# Mutating a nanobody against Legionella acylphosphatase

The target was acylphosphatase from Legionella pneumophila, a small enzyme that hydrolyzes acyl phosphates. The site considered here spanned two helices, a loop and the neighboring strands, a surface that mixed hydrophobic and charged side chains with exposed backbone.

Target sequence: MTKELCMRCYISGRVQGVWFRASAKKLAEQLMISGWARNLADGRVEVFACGKEDKLEEFYTWLQKGPLNARVDVCTRENLPWEDYISFDVL

The binder was a nanobody (VHH) of 123 residues, whose three binding loops are called CDR1, CDR2 and CDR3.

Starting sequence: EVQLVESGGGLVQPGRSLTLSCAASGFTVSTAYMGWYRQAPGKQRELVAVIFLLLAEYADSVKGRFTISRDNAKNSIYLQMNSLRPEDTALYYCAKWPAETGRDTATSGFAYWGQGTQVTVSS

Co-folded model of the target and the binder:
């Protein structure tokens, strides 16, 4: 059985105003990942993502690069117990 | 060992099309984060297009004219360039981000790339 869990990622760099959250939502939907993404007041993007472990690894790989116009300087990750979300939302 | 071999460049008239190919070895393109860069003489290297899984993104200067694609069976990616303009003249490189840089993000900019293929658009 494939393990399901959540992860929380904090992403810093030039990551706001570059369609980061919208691109993350598009990829999450393709990977059957639920959760959310939001801009933080300090300039970071916070992502909470839930899904199958192998799909979360693919999503995490992308989060470390971001969309075309982003520059990701740091992407941290903390694994968390699975939570039930019905969609991936931009907040 | 990662190897990327670009091909398909050439001299074409404005308004014409070219398809660039990048044959990859040493890794599987299906799950790789890859893209195309270009560099004109005296200019900074410019990221043109990226592909990861089903997500493709383009620089504003090429949107609507260029399409990146992947053929997993041939372990290759492509750049279809339509409506070529003189300003598209450049050396085009295929690039791959290494998997481990996904966890080492400080300077991030490490990528593998080939020797490039020249595209020249002129009358």
């Amino acid at each position: 059985m494939t393990k399901e869990l959540c992860m929380r990622c904090y992403i810093s760099g030039r990551v706001q105003g570059v369609w980061f959250r919208a691109s993350a939502k598009k990829l999450a939907e393709q990977l059957m990942i639920s959760g959310w993404a939001r801009n933080l007041a300090d300039g970071r993007v916070e992502v909470f993502a839930c899904g199958k472990e192998d799909k979360l690894e693919e999503f995490y790989t992308w989060l470390q690069k971001g969309p075309l116009n982003a520059r990701v300087d740091v992407c941290t990750r903390e694994n968390l117990p699975w939570e039930d979300y019905i969609s991936f939302d931009v907040l | 060992e990662v190897q990327l071999v670009e091909s398909g460049g050439g001299l074409v008239q404005p308004g014409r099309s070219l398809t660039l190919s990048c044959a990859a070895s040493g890794f599987t393109v299906s799950t790789a984060y890859m893209g195309w860069y270009r560099q004109a003489p005296g200019k900074q290297r410019e990221l043109v297009a990226v592909i990861f899984l089903l997500l493709a993104e383009y620089a504003d200067s090429v949107k609507g004219r260029f399409t990146i694609s992947r053929d997993n069976a041939k372990n290759s990616i492509y750049l279809q360039m339509n409506s070529l303009r003189p300003e598209d003249t450049a050396l085009y490189y295929c690039a791959k981000w290494p998997a481990e840089t996904g966890r080492d993000t400080a300077t991030s900019g490490f990528a593998y790339w080939g020797q490039g293929t020249q595209v020249t658009v002129s009358s």

All structures and binding outcomes described here were computed, and none was measured. Residues are numbered sequentially along each chain, not by an antibody scheme. Each variant was built on and compared with the reference, meaning the best design up to that point.

1. Following Glu57Tyr/Gly102Thr, predicted binding to the target was reduced. The mutations replaced an acid in CDR2 with an aromatic ring and a flexible CDR3 glycine with a branched residue. Neither the starting design nor this variant could be placed reliably on the target, so contacts could not explain the result. The start remained the reference.

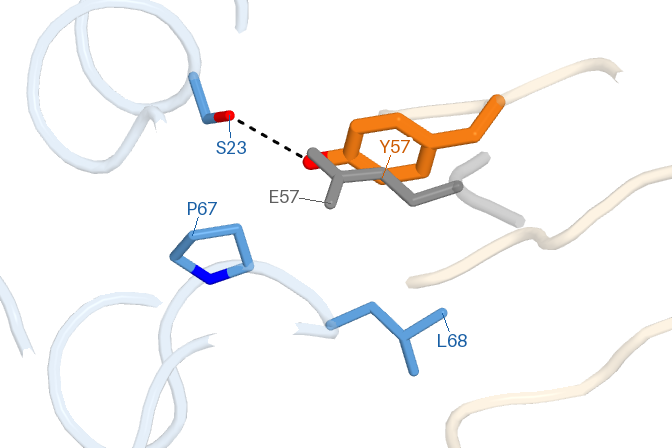
Binder mutation Glu57Tyr near target Ser23, Pro67 and Leu68, with the old side chain in gray, the new one in orange and target residues in blue. Dashes in these pictures mark polar contacts in a single prediction; the description keeps to bonds found in a majority of the models.

2. Predicted binding by the Tyr33Val variant trailed that of the reference. This CDR1 position lost both its ring and its hydroxyl group. Either might have mattered, but with the binding geometry uncertain before and after, no particular interaction could be blamed.

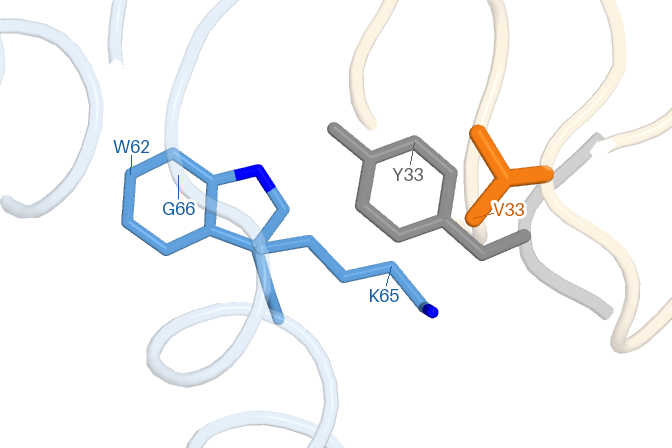
Binder mutation Tyr33Val beside target Trp62, Lys65 and Gly66.

3. With Tyr33Arg, the binder was expected to bind the target worse. Again there was no trustworthy model of the interface. Since a long, positive side chain and a small, hydrophobic one had both fallen short, the position seemed to prefer something particular to tyrosine, which was kept.

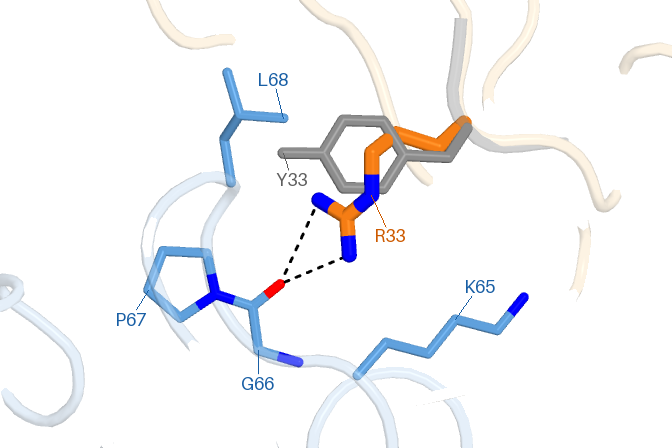
Binder mutation Tyr33Arg with target Lys65, Gly66, Pro67 and Leu68, the old binder laid onto the new pose.

4. With Thr105Ser, modeled binding worsened. The mutation removed only a methyl group from this CDR3 residue and preserved its hydroxyl. The nanobody's placement stayed uncertain, leaving the cost of so conservative a change unexplained.

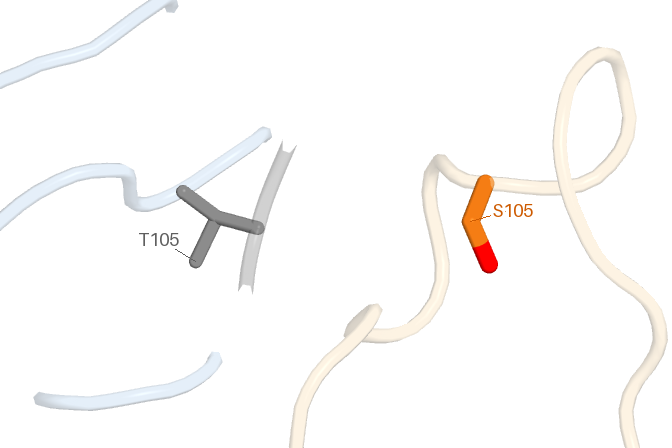
Binder mutation Thr105Ser, the old binder laid onto the new pose, with no target residue close enough to draw.

5. The modeling suggested that Phe52Ser/Arg103Ser, versus the reference, loosened binding to the target. Small polar serines replaced an aromatic ring in CDR2 and a long, positive side chain in CDR3. No dependable complex emerged, and the effects of the two mutations could not be separated. Neither was retained.

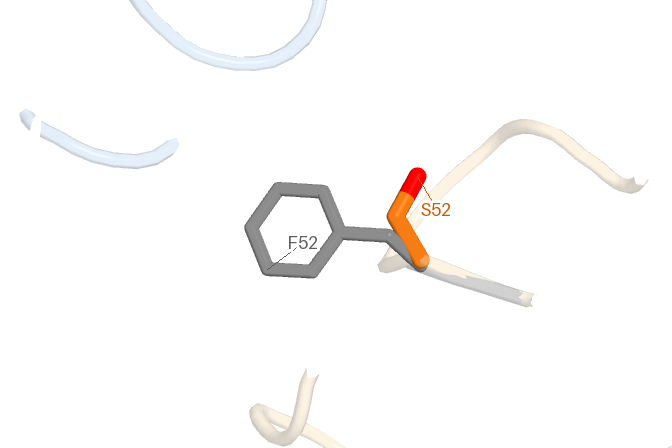
Binder mutation Phe52Ser, the old binder laid onto the new pose, with no target residue near enough to show.

6. Following Phe52Tyr, predicted binding was greatly enhanced, and the nanobody took up a well-defined position on the target. In CDR2, the new tyrosine nestled among target Leu27, Glu58, Thr61 and Trp62, spanning both helices, and formed a hydrogen bond to the backbone of Glu58. Tyrosine differs from phenylalanine only by a hydroxyl, so that bond plausibly fixed a ring that already suited this partly hydrophobic surface. This variant became the reference.

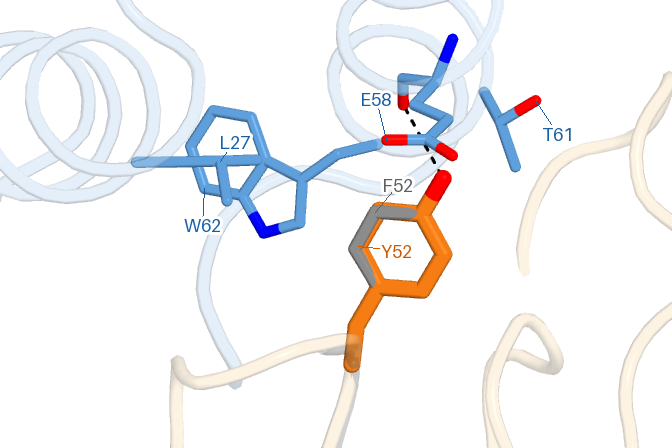
Binder mutation Phe52Tyr among target Leu27, Glu58, Thr61 and Trp62.

7. Computed binding by the Leu53Thr/Arg103Met variant fell far behind that of the reference. In the reference, Leu53 of CDR2 rested against target Leu31 and Glu58. Arg103 of CDR3 hydrogen-bonded to the backbone of target Lys65, Pro67, Leu68 and Ala70 while lying along Lys65 and Leu68. The variant had no reliable placement. Methionine cannot donate arginine's hydrogen bonds, and threonine offers less hydrophobic surface than leucine, so either mutation could have contributed.

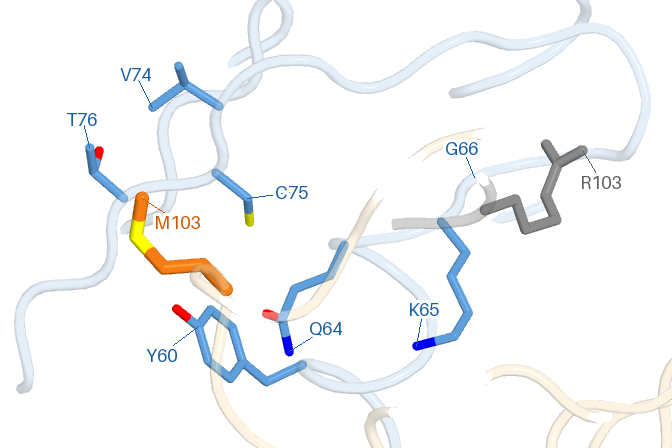
Binder mutation Arg103Met, laid onto the earlier design's pose, with target residues including Gln64, Lys65, Gly66 and Val74.

8. With Leu53Tyr/Arg103Asn, the binder was expected to bind far worse. The same CDR2 and CDR3 contacts were at stake, and again the complex became uncertain. Asparagine can donate hydrogen bonds but may have been too short to reach the target loop, while tyrosine may have been too bulky beside target Leu31. The pair did not distinguish these possibilities, and variant 6 remained the reference.

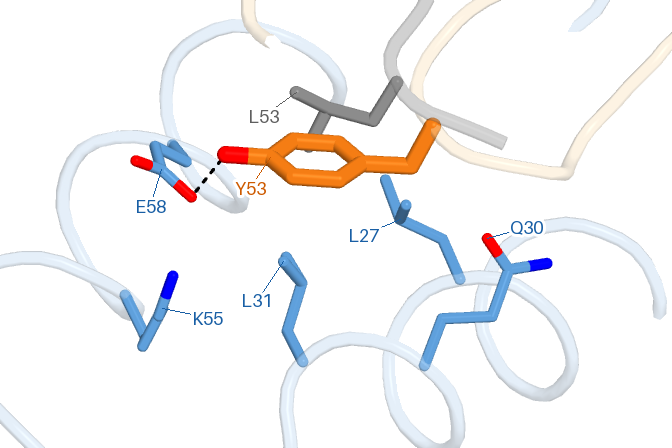
Binder mutation Leu53Tyr with target Leu27, Gln30, Leu31, Lys55 and Glu58.

9. With Arg103Thr/Thr105Lys, modeled binding improved. Binder Thr103 gave up arginine's hydrogen bonds and only grazed target Lys65, Arg71 and Val72. However, where Thr105 had made no consistent contact, Lys105 bonded to the backbone of target Lys65, Pro67 and Ala70 and leaned against Leu68. Elsewhere in CDR3, the backbone of Glu100 gained a hydrogen bond to target Lys65, and binder Thr101 met target Gln64 and Val72. Lysine appeared to inherit arginine's job of offering a positive group to backbone carbonyls, although neither mutation was tested alone. Both were carried into the new reference.

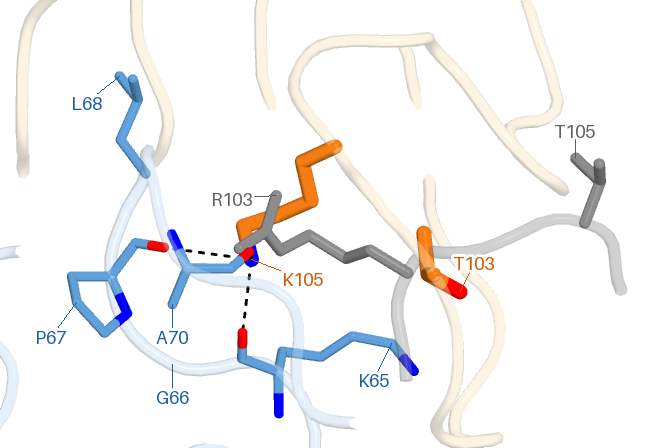
Binder mutations Arg103Thr/Thr105Lys beside target Lys65, Gly66, Pro67, Leu68 and Ala70.

10. The modeling suggested that Tyr52Arg/Leu55Asn loosened binding sharply relative to the reference. Binder Tyr52 had bridged the target helices, while Leu55, also in CDR2, had covered target Lys26, Leu27 and Trp62. The variant could no longer be positioned with confidence and was dropped. A charged residue and a polar one were probably poor partners for the hydrophobic patch around target Leu27 and Trp62, though their separate costs were unknown.

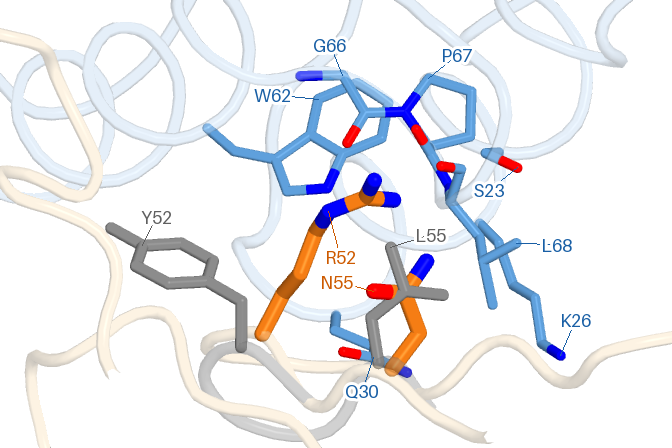
Binder mutations Tyr52Arg/Leu55Asn, laid onto the earlier design's pose, with target residues including Ser23, Lys26, Gln30 and Trp62.

11. Following Gly102Asp, predicted binding was greatly reduced. In CDR3, Gly102 had formed a backbone-to-backbone hydrogen bond with Val72 on a target strand, whereas the aspartate found no lasting contact. The nanobody shifted, the backbone of its Pro98, Ala99 and Glu100 lost hydrogen bonds to target Lys65, and binder Glu100 came near the like charge of target Glu57. Glycine's small size and flexibility probably allowed the close approach to the strand, and it was kept.

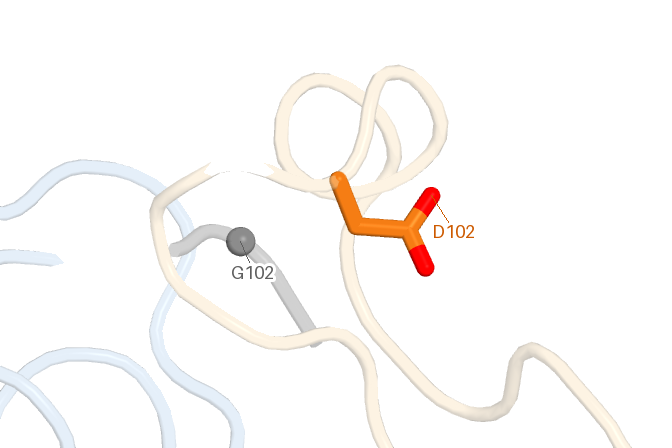
Binder mutation Gly102Asp, the old binder laid onto the new pose, with no target residue within drawing range.

12. Predicted binding by the Ala56Arg/Asp104Glu variant trailed that of the reference by a wide margin. Position 56 in CDR2 made no persistent contact with either side chain. In CDR3, Asp104 had formed a salt bridge with target Arg14 and rested against Arg71, and glutamate kept neither interaction despite its identical charge. The pose moved, bringing binder Leu54, Glu57 and Ala106 against target Gln30, Leu68 and Val72, respectively, but breaking the backbone bonds from binder residues 98 to 100 to target Lys65. The longer acid may have fitted poorly, though the bulky arginine could also have driven the shift.

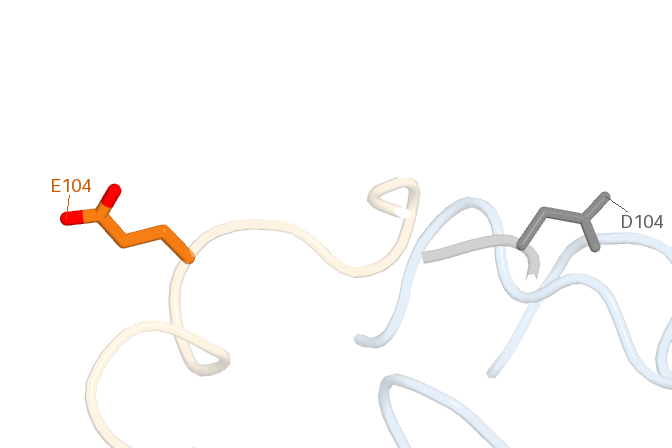
Binder mutation Asp104Glu, the old binder laid onto the new pose, with no target residue close enough to appear.

13. With Leu53Tyr alone, the binder was expected to bind worse than the reference, still variant 9. At this CDR2 position, both leucine and tyrosine touched target Leu27, Leu31 and Glu58, so the contacts did not explain the difference. A compact aliphatic side chain may simply have matched the target's leucines better than a broad, rigid ring.

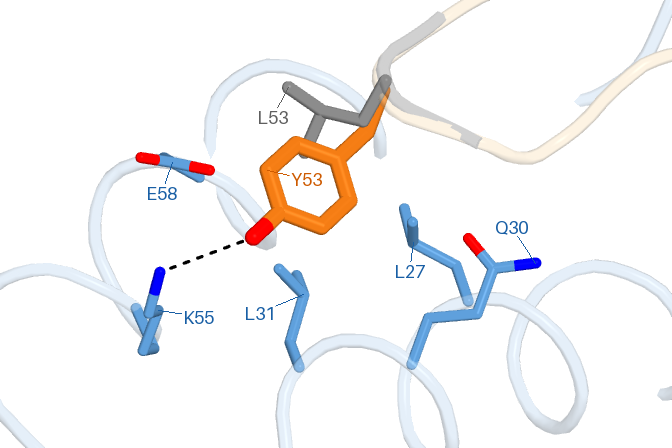
The single binder mutation Leu53Tyr beside target Leu27, Gln30, Leu31, Lys55 and Glu58.

14. With Tyr33Gln, modeled binding worsened markedly. In the reference, this CDR1 tyrosine lay against target Trp62 and Lys65 and hydrogen-bonded to the backbone of Gly66. With glutamine, the arrangement of the complex became uncertain. Glutamine can form hydrogen bonds, but it presumably lacked the reach and flat surface to do both of tyrosine's jobs.

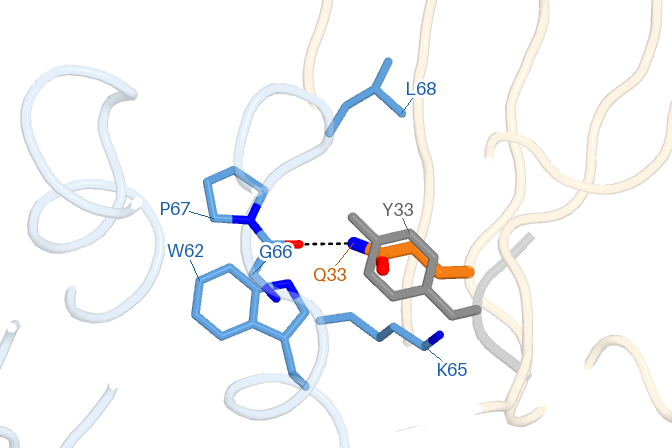
Binder mutation Tyr33Gln with target Trp62, Lys65, Gly66, Pro67 and Leu68.

15. The modeling suggested that Tyr33Arg/Glu57Ala, versus the reference, loosened binding substantially. Besides the CDR1 tyrosine, this removed a CDR2 glutamate that had hydrogen-bonded to target Ser23 and the backbone of Leu68 while touching Pro67. No convincing pose remained. Arginine, already unfavorable in variant 3, may have been repelled by target Lys65, and alanine's side chain cannot make hydrogen bonds. The share of the loss due to Glu57Ala was not isolated.

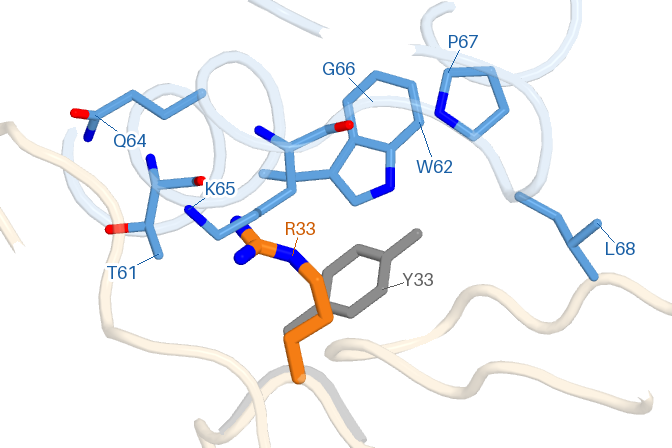
Binder mutation Tyr33Arg, laid onto the earlier design's pose, with target residues including Trp62, Lys65, Gly66 and Pro67.

16. Following Tyr33Glu, predicted binding was strongly reduced. An acid in CDR1 might seem a natural partner for target Lys65, but the variant had no dependable placement on the target. Hydrophobic, positive, neutral polar and negative replacements had now all lost to tyrosine. This suggested that its ring against target Trp62 and Lys65, together with its bond to Gly66, mattered more than charge.

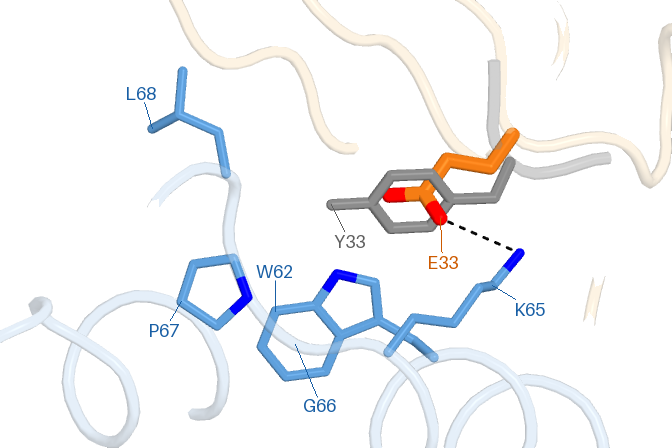
Binder mutation Tyr33Glu near target Trp62, Lys65, Gly66, Pro67 and Leu68.

17. Predicted binding by the Glu100Gly variant surpassed that of the reference. This CDR3 residue bonded to target Lys65 through its backbone, and glycine preserved that bond. Binder Thr101 gained contact with target Asp73 and Val74, and the backbone of binder Leu55 gained a hydrogen bond to target Gln30. In exchange, target Lys65 lost its contact with binder Trp97 and its bond to the backbone of binder Ala99. Glycine may have let the loop settle closer to the strand, or helped by removing an unpaired charge. The mutation was kept.

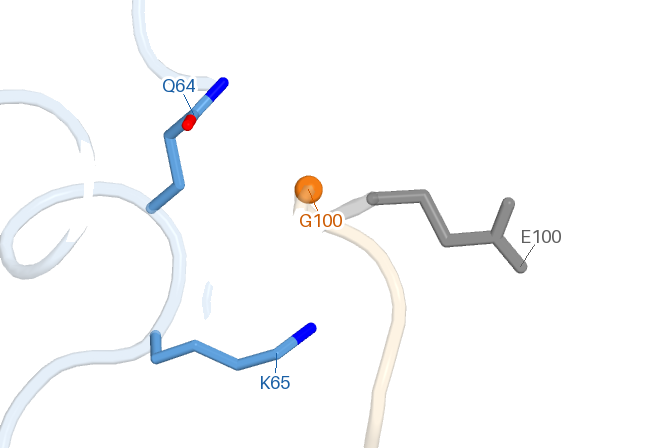
Binder mutation Glu100Gly beside target Gln64 and Lys65.

The best design overall was variant 17, which carried Phe52Tyr/Glu100Gly/Arg103Thr/Thr105Lys. It was predicted to bind far better than the start, and its interface was modeled with confidence.

Final sequence: EVQLVESGGGLVQPGRSLTLSCAASGFTVSTAYMGWYRQAPGKQRELVAVIYLLLAEYADSVKGRFTISRDNAKNSIYLQMNSLRPEDTALYYCAKWPAGTGTDKATSGFAYWGQGTQVTVSS

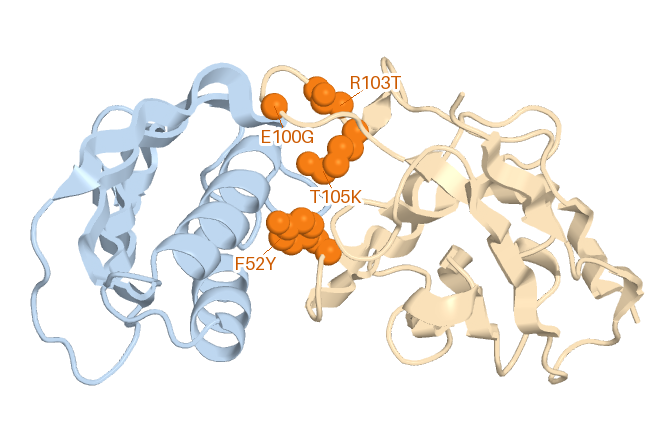
The whole final complex, with the target in pale blue, the binder in pale orange and the side chains that differ from the start as orange spheres.

Against the target's helices, the predictions favored tyrosines at binder positions 33 and 52, each combining a ring against target Trp62 with a hydrogen bond to target backbone. These were the best-supported preferences, since single mutations tested both. Binder leucines 53 to 55 covered the adjoining helical surface. At the target loop, binder Leu47 and Val50 met Leu68, and binder Glu57 supplied hydrogen bonds, although none of these three was tested alone.

In CDR3, the predictions favored a long, positive side chain reaching the backbone of the target loop, best supplied by Lys105 paired with Thr103. They also favored glycines at 100 and 102, flanking Thr101 as it lay along the target strand, and the best design kept the short acid Asp104 opposite target Arg14. They disfavored replacing either tyrosine, putting tyrosine at 53 or adding a side chain at 102. Paired mutations that made Leu53 or Leu55 polar, or lengthened Asp104, also fared poorly. Overall, the modeled site rewarded close hydrophobic packing held in place by hydrogen bonds to the target's exposed backbone.